Scientist: The target is a cupin type-2 domain-containing protein from Chromatiaceae: MARYAAQADQLVAGRKSMGGCILSPLAGEAGIGALVYPDFPFHTYSISNATWYQFMQIEHWHSERDGLLCEAAMRRKLEHRGYAVSRYDYAPGTFFPEHDHAVDKIDGLLSGRLRITMSGQEAVLEPGDMILVPKHVTHTTEVVGEETAVSLDAVRIR

The starting binder is a nanobody: QVQLVESGGGLVQAGGSLRLSCAVSGRTSSINFAGWFRQAPGKEREFVATIRWSGGPTLYADSVKGRFTISRDTAKNMVFLQMNSLKIEDTALYYCAVHVDNGPFNPYKPDDYDYWGQGTQVTVSS

Co-folded model of the target and the binder:
Amino acid sequence: MARYAAQADQLVAGRKSMGGCILSPLAGEAGIGALVYPDFPFHTYSISNATWYQFMQIEHWHSERDGLLCEAAMRRKLEHRGYAVSRYDYAPGTFFPEHDHAVDKIDGLLSGRLRITMSGQEAVLEPGDMILVPKHVTHTTEVVGEETAVSLDAVRIR
Amino acid sequence: QVQLVESGGGLVQAGGSLRLSCAVSGRTSSINFAGWFRQAPGKEREFVATIRWSGGPTLYADSVKGRFTISRDTAKNMVFLQMNSLKIEDTALYYCAVHVDNGPFNPYKPDDYDYWGQGTQVTVSS
């Protein structure tokens, strides 16, 4: 048993040595842009029992456009959009119950999987996904699967 | 290196309130989470509350929800725990802790926190 741990370490080291980037394309085999939620305004016309349509705005990483997915590249993209970026590494099973923020945020995922729930809608982010979390919108976040979720927390500064 | 010093503990009657403070010094620009844990005699250290340093979320143990409020002042590098409606079972040594390293982190787990204070005693009498 102990003799085989060295090969697992080499695989992890390969991920961490990719030009200062920490993400392995192994999770990115999902060249699946299929989980795109449509952009709809949250709006209900003039009725006494208001019904809100809530949708999630999720952007996918495309290596031809964006370069190799890594922390430096995603951070640079988010900073160019006027966000201040912090990195967080969350262990499997970590759960943040309902909360909101006073500023617009983007959650960008570098590895692992995050389940995000907003107003009864749910999405599972894959590596390379960035989700807009508008200010004052109540949401939950959960690390799913068995991998650490490495995320960039981008807070609007302008 | 990060140092933490708790204060504000003491003896208080059930139903009363206390406010704990934790002064964080050293390389504080790397704080990710700051939280409070407690340990009663003969028991394991248990999670009380934690806060993400860059802004929300806050997390609470079920036993303290609605009674305790965690906050922080990033300009002064302070962490606070406002404890209201105190109960006898809240009697414990209260520790401040921070997470500063990269790597797998679960905010509920004491073992995932990197630096700890010495603790401040809270004793709730009937």
């Amino acid at each position: 048993m102990a003799r085989y741990a060295a090969q697992a370490d080499q695989l992890v080291a390969g991920r961490k040595s990719m030009g200062g980037c920490i993400l392995s394309p192994l999770a990115g085999e999902a060249g699946i842009g299929a989980l795109v939620y449509p952009d709809f305004p949250f709006h209900t016309y003039s009725i006494s029992n208001a019904t809100w349509y809530q949708f999630m705005q999720i952007e996918h990483w495309h290596s031809e456009r964006d370069g190799l997915l890594c922390e430096a590249a995603m951070r640079r993209k988010l900073e160019h959009r006027g966000y201040a970026v912090s990195r967080y590494d969350y262990a499997p099973g970590t759960f943040f119950p309902e909360h909101d923020h006073a500023v617009d945020k983007i959650d960008g995922l570098l590895s692992g999987r995050l389940r995000i729930t907003m107003s009864g809608q749910e999405a599972v982010l894959e590596p390379g996904d960035m989700i807009l979390v508008p200010k004052h919108v109540t949401h939950t976040t959960e690390v799913v699967g068995e991998e650490t979720a490495v995320s960039l927390d981008a807070v609007r500064i302008r | 290196q990060v140092q933490l010093v708790e204060s504000g503990g003491g003896l208080v009657q059930a139903g009363g309130s206390l406010r704990l403070s934790c002064a964080v010094s050293g390389r504080t620009s790397s704080i990710n989470f700051a939280g409070w844990f407690r340990q009663a005699p003969g028991k394991e250290r248990e999670f009380v509350a934690t806060i993400r340093w860059s802004g929300g979320p806050t997390l609470y143990a079920d036993s303290v929800k609605g009674r305790f409020t965690i906050s922080r002042d990033t300009a002064k590098n302070m962490v606070f725990l406002q404890m209201n409606s105190l109960k006898i079972e809240d009697t414990a040594l209260y520790y401040c802790a921070v997470h500063v390293d990269n790597g797998p982190f679960n905010p509920y787990k004491p073992d995932d926190y990197d630096y700890w204070g010495q603790g401040t005693q809270v004793t709730v009498s009937s």

Where do they meet?

Colleague: The site includes target strand residues Y88, D89, Y90, T94, F95, F96, K105 and D153, with loop residues such as A91, P97, H99 and T148. The binder's CDR1 loop rests on the aromatic group of Y88, Y90 and F96, CDR2 reaches D153, and CDR3 pairs its backbone with D89 and A91. Numbering is sequential along each chain, with no antibody scheme. All structures and binding effects here are computed, not measured.

Scientist: The first trial is F33S. Binder F33, in CDR1, lies against target Y88, Y90 and F96. What happens?

Colleague: Predicted binding is greatly reduced, and the binder cannot be placed reliably. Serine is small and polar, so it probably leaves bare the aromatic surface that phenylalanine covers.

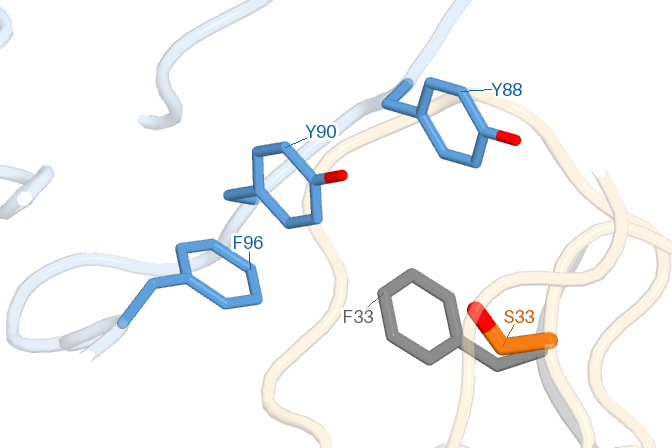
F33S beside target Y88, Y90 and F96, overlaid on the earlier pose, with the old side chain gray, the new one orange and target residues blue. Throughout, dashed lines are the polar contacts of just the one model drawn; the discussion ignores those that don't recur across predictions.

Scientist: What about F33W, facing the same rings?

Colleague: That swap is expected to hurt badly, and it yields no dependable pose. Tryptophan is still aromatic, but its double ring may be too bulky for the space.

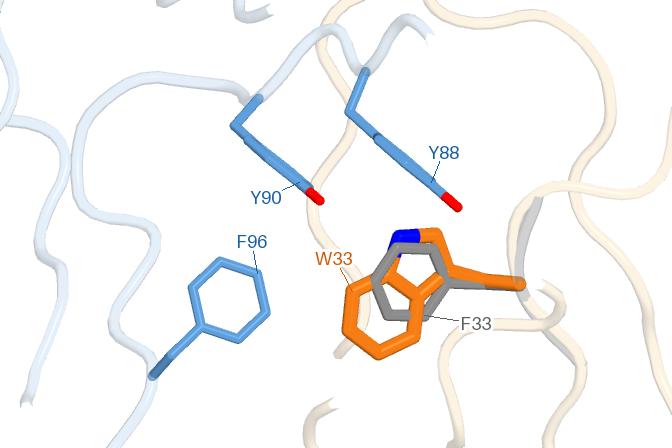
F33W overlaid on the earlier pose, with target Y88, Y90 and F96.

Scientist: And F33Y/P104F? Binder P104, in CDR3, sits against target A91 and T148.

Colleague: Predicted binding falls sharply, with no trustworthy complex to inspect. Tyrosine adds a hydroxyl at the aromatic patch, while phenylalanine replaces a compact, rigid residue with a large one. Either could be responsible.

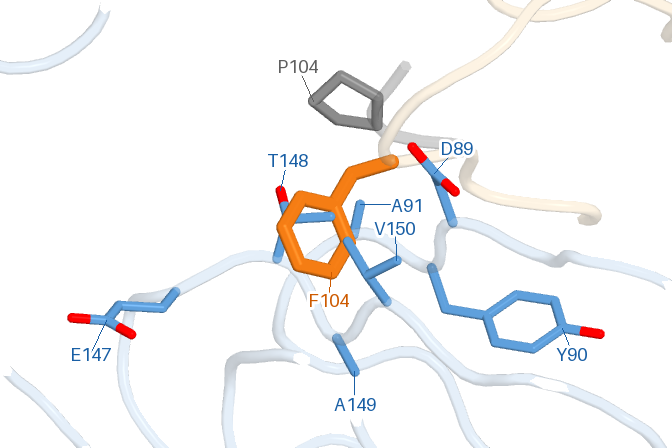
P104F overlaid on the earlier pose, near target Y90, A91 and T148.

Scientist: What does P104G do on its own at that contact?

Colleague: It greatly reduces predicted binding and leaves the placement uncertain. Glycine has no side chain to lay against target A91 and T148, and it frees a backbone that proline restrains. That restraint may hold the next binder residue, F105, in position for hydrogen bonding.

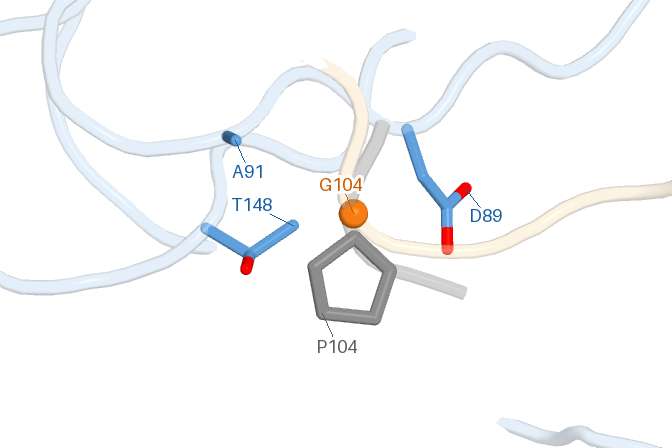
P104G with target D89, A91 and T148.

Scientist: Binder Y108, also in CDR3, hydrogen-bonds to the backbone of target F95. How does Y108E fare?

Colleague: A large loss of binding is predicted, and no clear pose emerges. Glutamate is shorter, lacks the ring and, when charged, cannot donate a hydrogen bond from its side chain, so it is probably a poor substitute here.

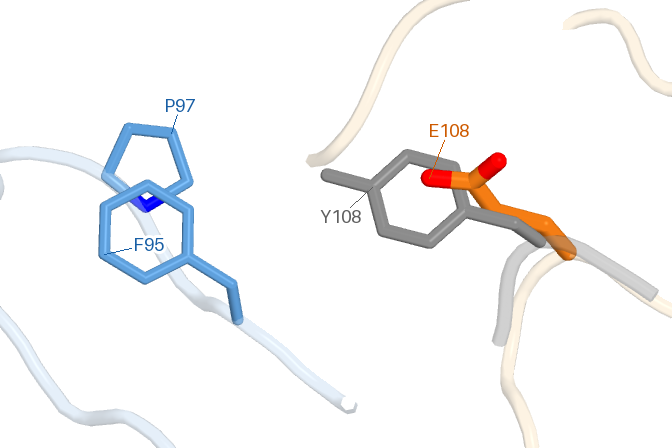
Y108E with target F95 and P97.

Scientist: Next is F33G/F105L. Binder F33 covers the aromatic patch, and F105 makes backbone-to-backbone hydrogen bonds with target D89 and A91.

Colleague: Together they are expected to hurt severely, and the binding geometry is unresolved. Losing the ring at 33 could be enough, as F33S suggests. Leucine can in principle make the same backbone bonds, so its own effect remains unknown.

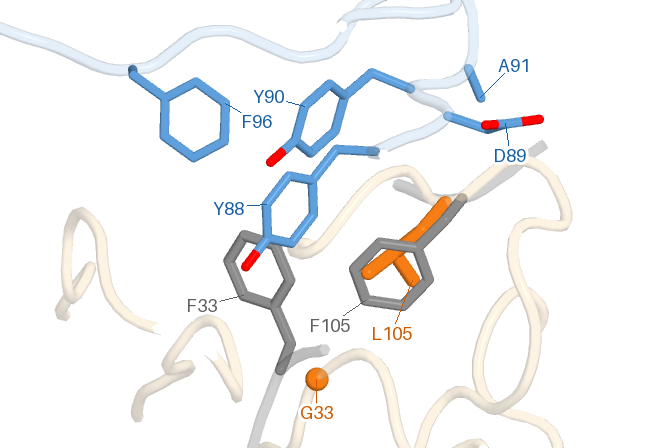
F33G/F105L with target Y88, D89, Y90, A91 and F96.

Scientist: How about F33V/P104F, at the aromatic patch and the contact with target A91 and T148?

Colleague: Predicted binding is again far lower, without a reliable pose. Valine is hydrophobic but may be too short to replace the ring. Since P104F comes with it, the blame cannot be divided. The starting design is still the running best.

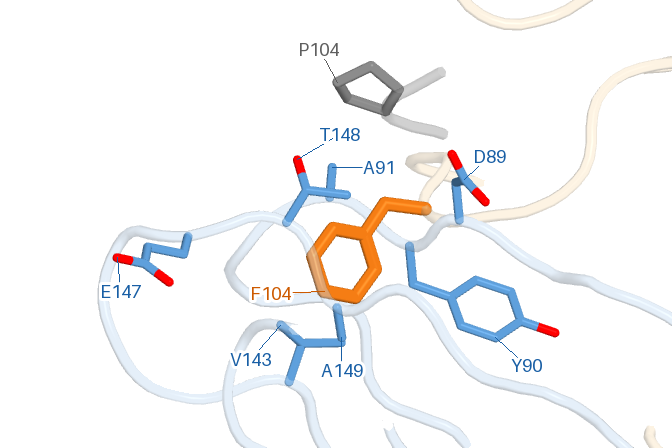
P104F overlaid on the earlier pose, near target A91, E147 and T148.

Scientist: Binder G55, in CDR2, only grazes target H101. What does G55L do?

Colleague: Predicted binding is improved, and this becomes the running best. Leucine settles against target H101 and V155. It likely fills space that glycine leaves empty, burying nonpolar surface against a histidine ring and a valine.

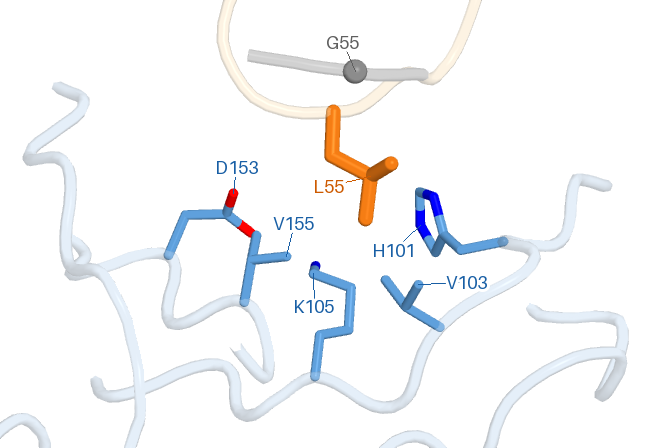
G55L with target H101, V103, K105, D153 and V155.

Scientist: In that design, binder S54 hydrogen-bonds to target Y88 through both backbone and side chain. What about S54M?

Colleague: It is expected to help, so it joins G55L in the running best. Methionine loses those hydrogen bonds and only brushes target S86 and Y88. The contacts don't explain the gain.

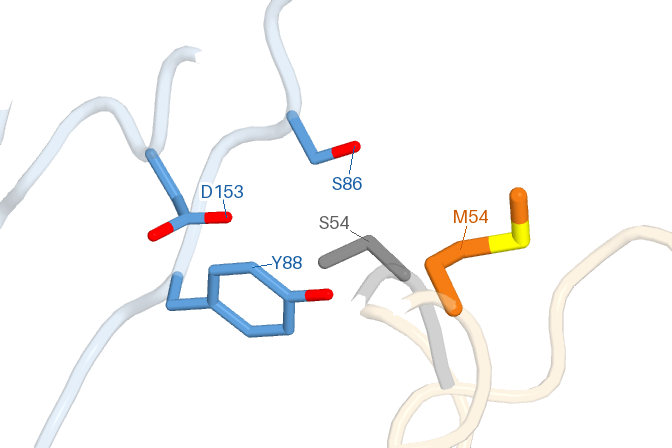
S54M with target S86, Y88 and D153.

Scientist: Now N32A/R52K/L59F. Binder N32, in CDR1, leans on target Y88. In CDR2, R52 touches target Y88, hydrogen-bonds to Y90 and forms a salt bridge with D153, close to the positive K105. Binder L59 rests on target F96 and P97.

Colleague: The combination improves predicted binding, and all three swaps are carried forward. A32 still touches target Y88, and K52 keeps the interactions of arginine, including the nearby like charge. F59 adds target H99 to its contacts with F96 and P97, while binder P57 loses contact with F96. The broader ring may cover this surface better, but no swap is isolated, so none can take the credit.

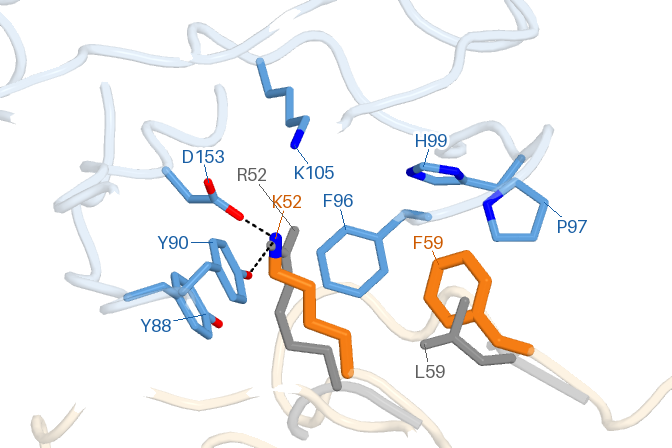
R52K/L59F with target Y88, Y90, F96, P97, H99, K105 and D153.

Scientist: Binder F33 still meets target Y88, Y90 and F96 here. What happens with F33Y alone?

Colleague: Predicted binding drops steeply. The binder shifts, and Y33 finds no stable contact. Binder K52 loses its hydrogen bond to target Y90, and target T94 loses both its bond with binder F105 and its packing with P107. The only addition is a hydroxyl, which suggests that the patch has no room or no polar partner for it.

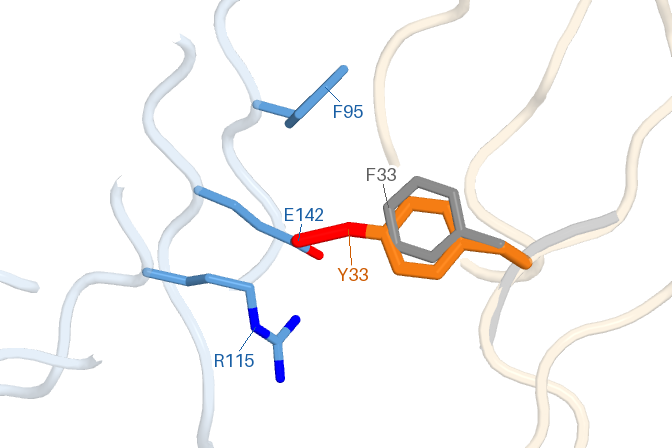
F33Y with target F95, R115 and E142, the old binder overlaid on the new pose.

Scientist: And P104L/F105S? Binder P104 touches target A91 and T148, and the backbone of F105 now bonds to target T94 as well as D89 and A91.

Colleague: That pair is expected to hurt greatly, and the binder has no well-defined position. Removing both the proline and the neighbouring ring may disturb the loop shape needed for backbone pairing, though their effects cannot be separated.

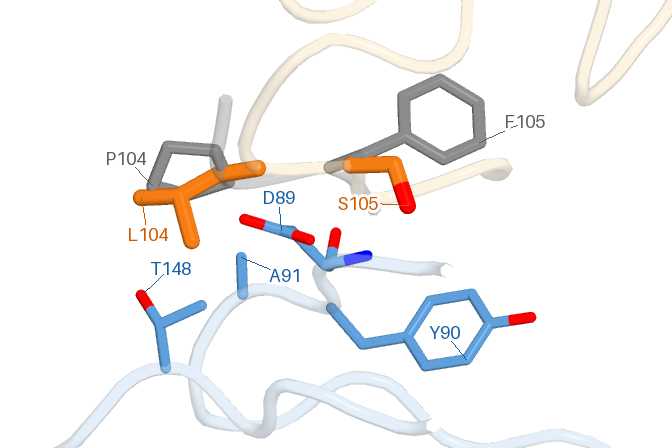
P104L/F105S overlaid on the earlier pose, with target D89, Y90, A91 and T148.

Scientist: Binder R27, in CDR1, has no lasting contact with the target. What does R27L do?

Colleague: Predicted binding is essentially unchanged, so the running best stays. Leucine makes no consistent contact either, which is probably why removing the charge matters so little.

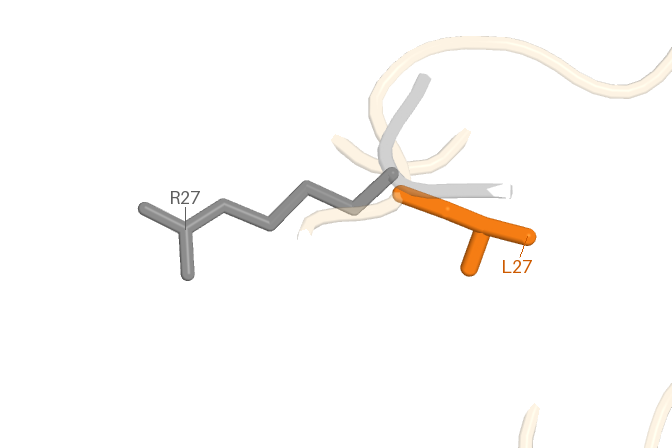
R27L, with no target residue close enough to draw.

Scientist: Next is F33K/F59M/N102G. Binder F33 sits on the aromatic patch and F59 on target F96, P97 and H99, while N102, in CDR3, skims target R87 and D89.

Colleague: Binding is predicted to be much weaker, and no credible pose is found. A charged lysine among the aromatic rings is a plausible cause, given the other swaps at 33, but F59M and N102G may contribute.

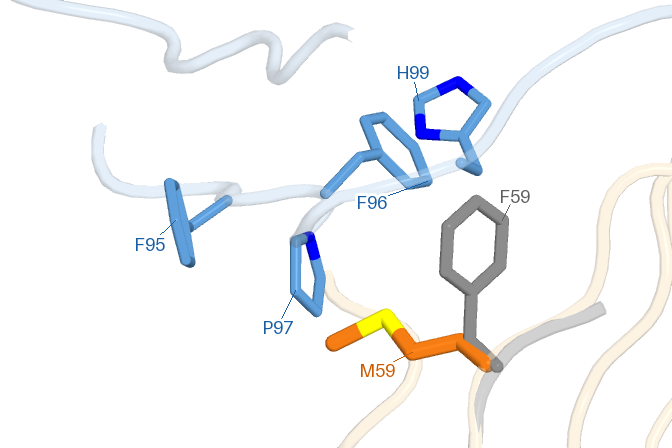
F59M overlaid on the earlier pose, with target F95, F96, P97 and H99.

Scientist: What about N102Y alone, at that light contact with target R87 and D89?

Colleague: It leaves predicted binding about the same and is not kept. Tyrosine does lie against target R87, but that contact apparently adds little overall.

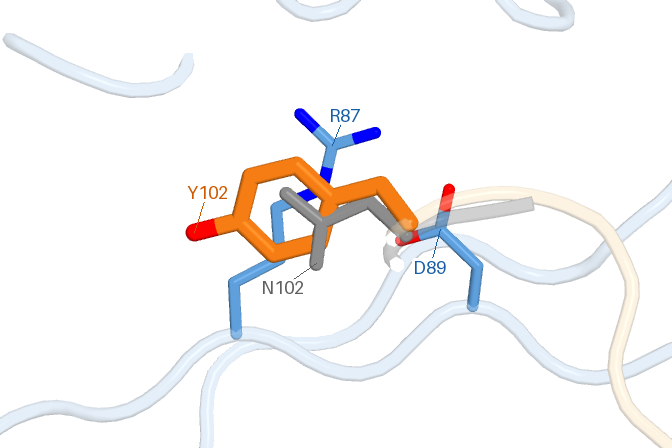
N102Y with target R87 and D89.

Scientist: And R27L/M54S? Binder R27 has no stable partner, and M54 only brushes target Y88.

Colleague: Predicted binding is improved, making this the running best. L27 still has no partner, and S54 lightly touches target Y88, D153 and V155. Elsewhere, binder L55 gains contact with target V103, and binder Y108 now rests against target F95.

R27L alone is neutral, which points toward the return to serine, although the two may act together. Since S54M is expected to help before N32A/R52K/L59F is added, the preference at 54 probably depends on its surroundings.

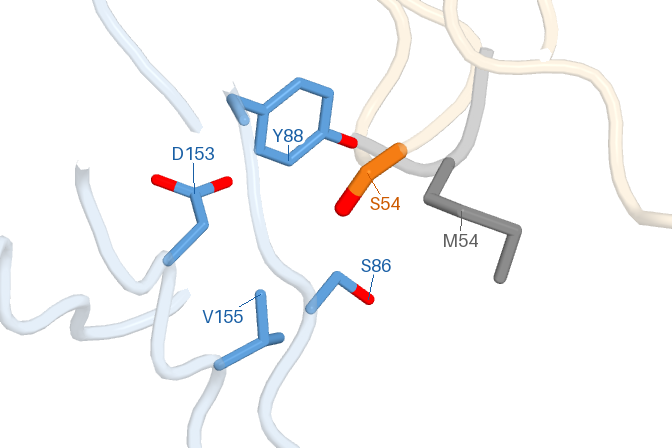
M54S with target S86, Y88, D153 and V155.

Scientist: Which design is best overall?

Colleague: The one carrying R27L/N32A/R52K/G55L/L59F, with the original serine at 54. Its predicted binding is greatly improved over the start, and its interface is modelled with confidence. Its sequence is: QVQLVESGGGLVQAGGSLRLSCAVSGLTSSIAFAGWFRQAPGKEREFVATIKWSLGPTFYADSVKGRFTISRDTAKNMVFLQMNSLKIEDTALYYCAVHVDNGPFNPYKPDDYDYWGQGTQVTVSS

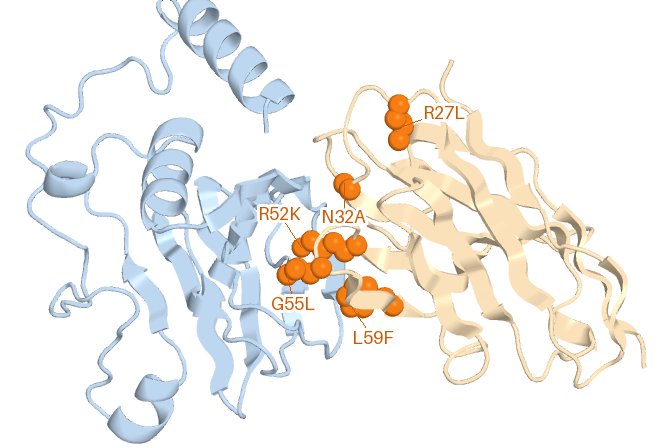
The whole final complex, with the target pale blue, the binder pale orange and side chains that differ from the start as orange spheres.

Scientist: So what does this target want from a binder?

Colleague: The predictions favor phenylalanine at binder position 33, against target Y88, Y90 and F96. The fit appears exacting, since serine, tryptophan and even tyrosine are each expected to hurt badly. In CDR3 they favor proline at 104 against target A91 and T148, a backbone at 105 that pairs with target D89 and A91, and tyrosine at 108 beside target F95. They argue against glycine at 104 and glutamate at 108. Keeping F105 is prudent, though it is never swapped alone.

The room for predicted gains lies mainly in CDR2. The clearest case is a hydrophobic leucine at 55, reaching target H101, V103 and V155. Lysine at 52, keeping the salt bridge to target D153, and phenylalanine at 59, over target F96, P97 and H99, are favored as a set with alanine at 32. Binder position 54 depends on context, and the single swaps at 27 and 102 make little difference. Overall, the predictions favor preserving the aromatic fit and the CDR3 shape while extending nonpolar contact from CDR2.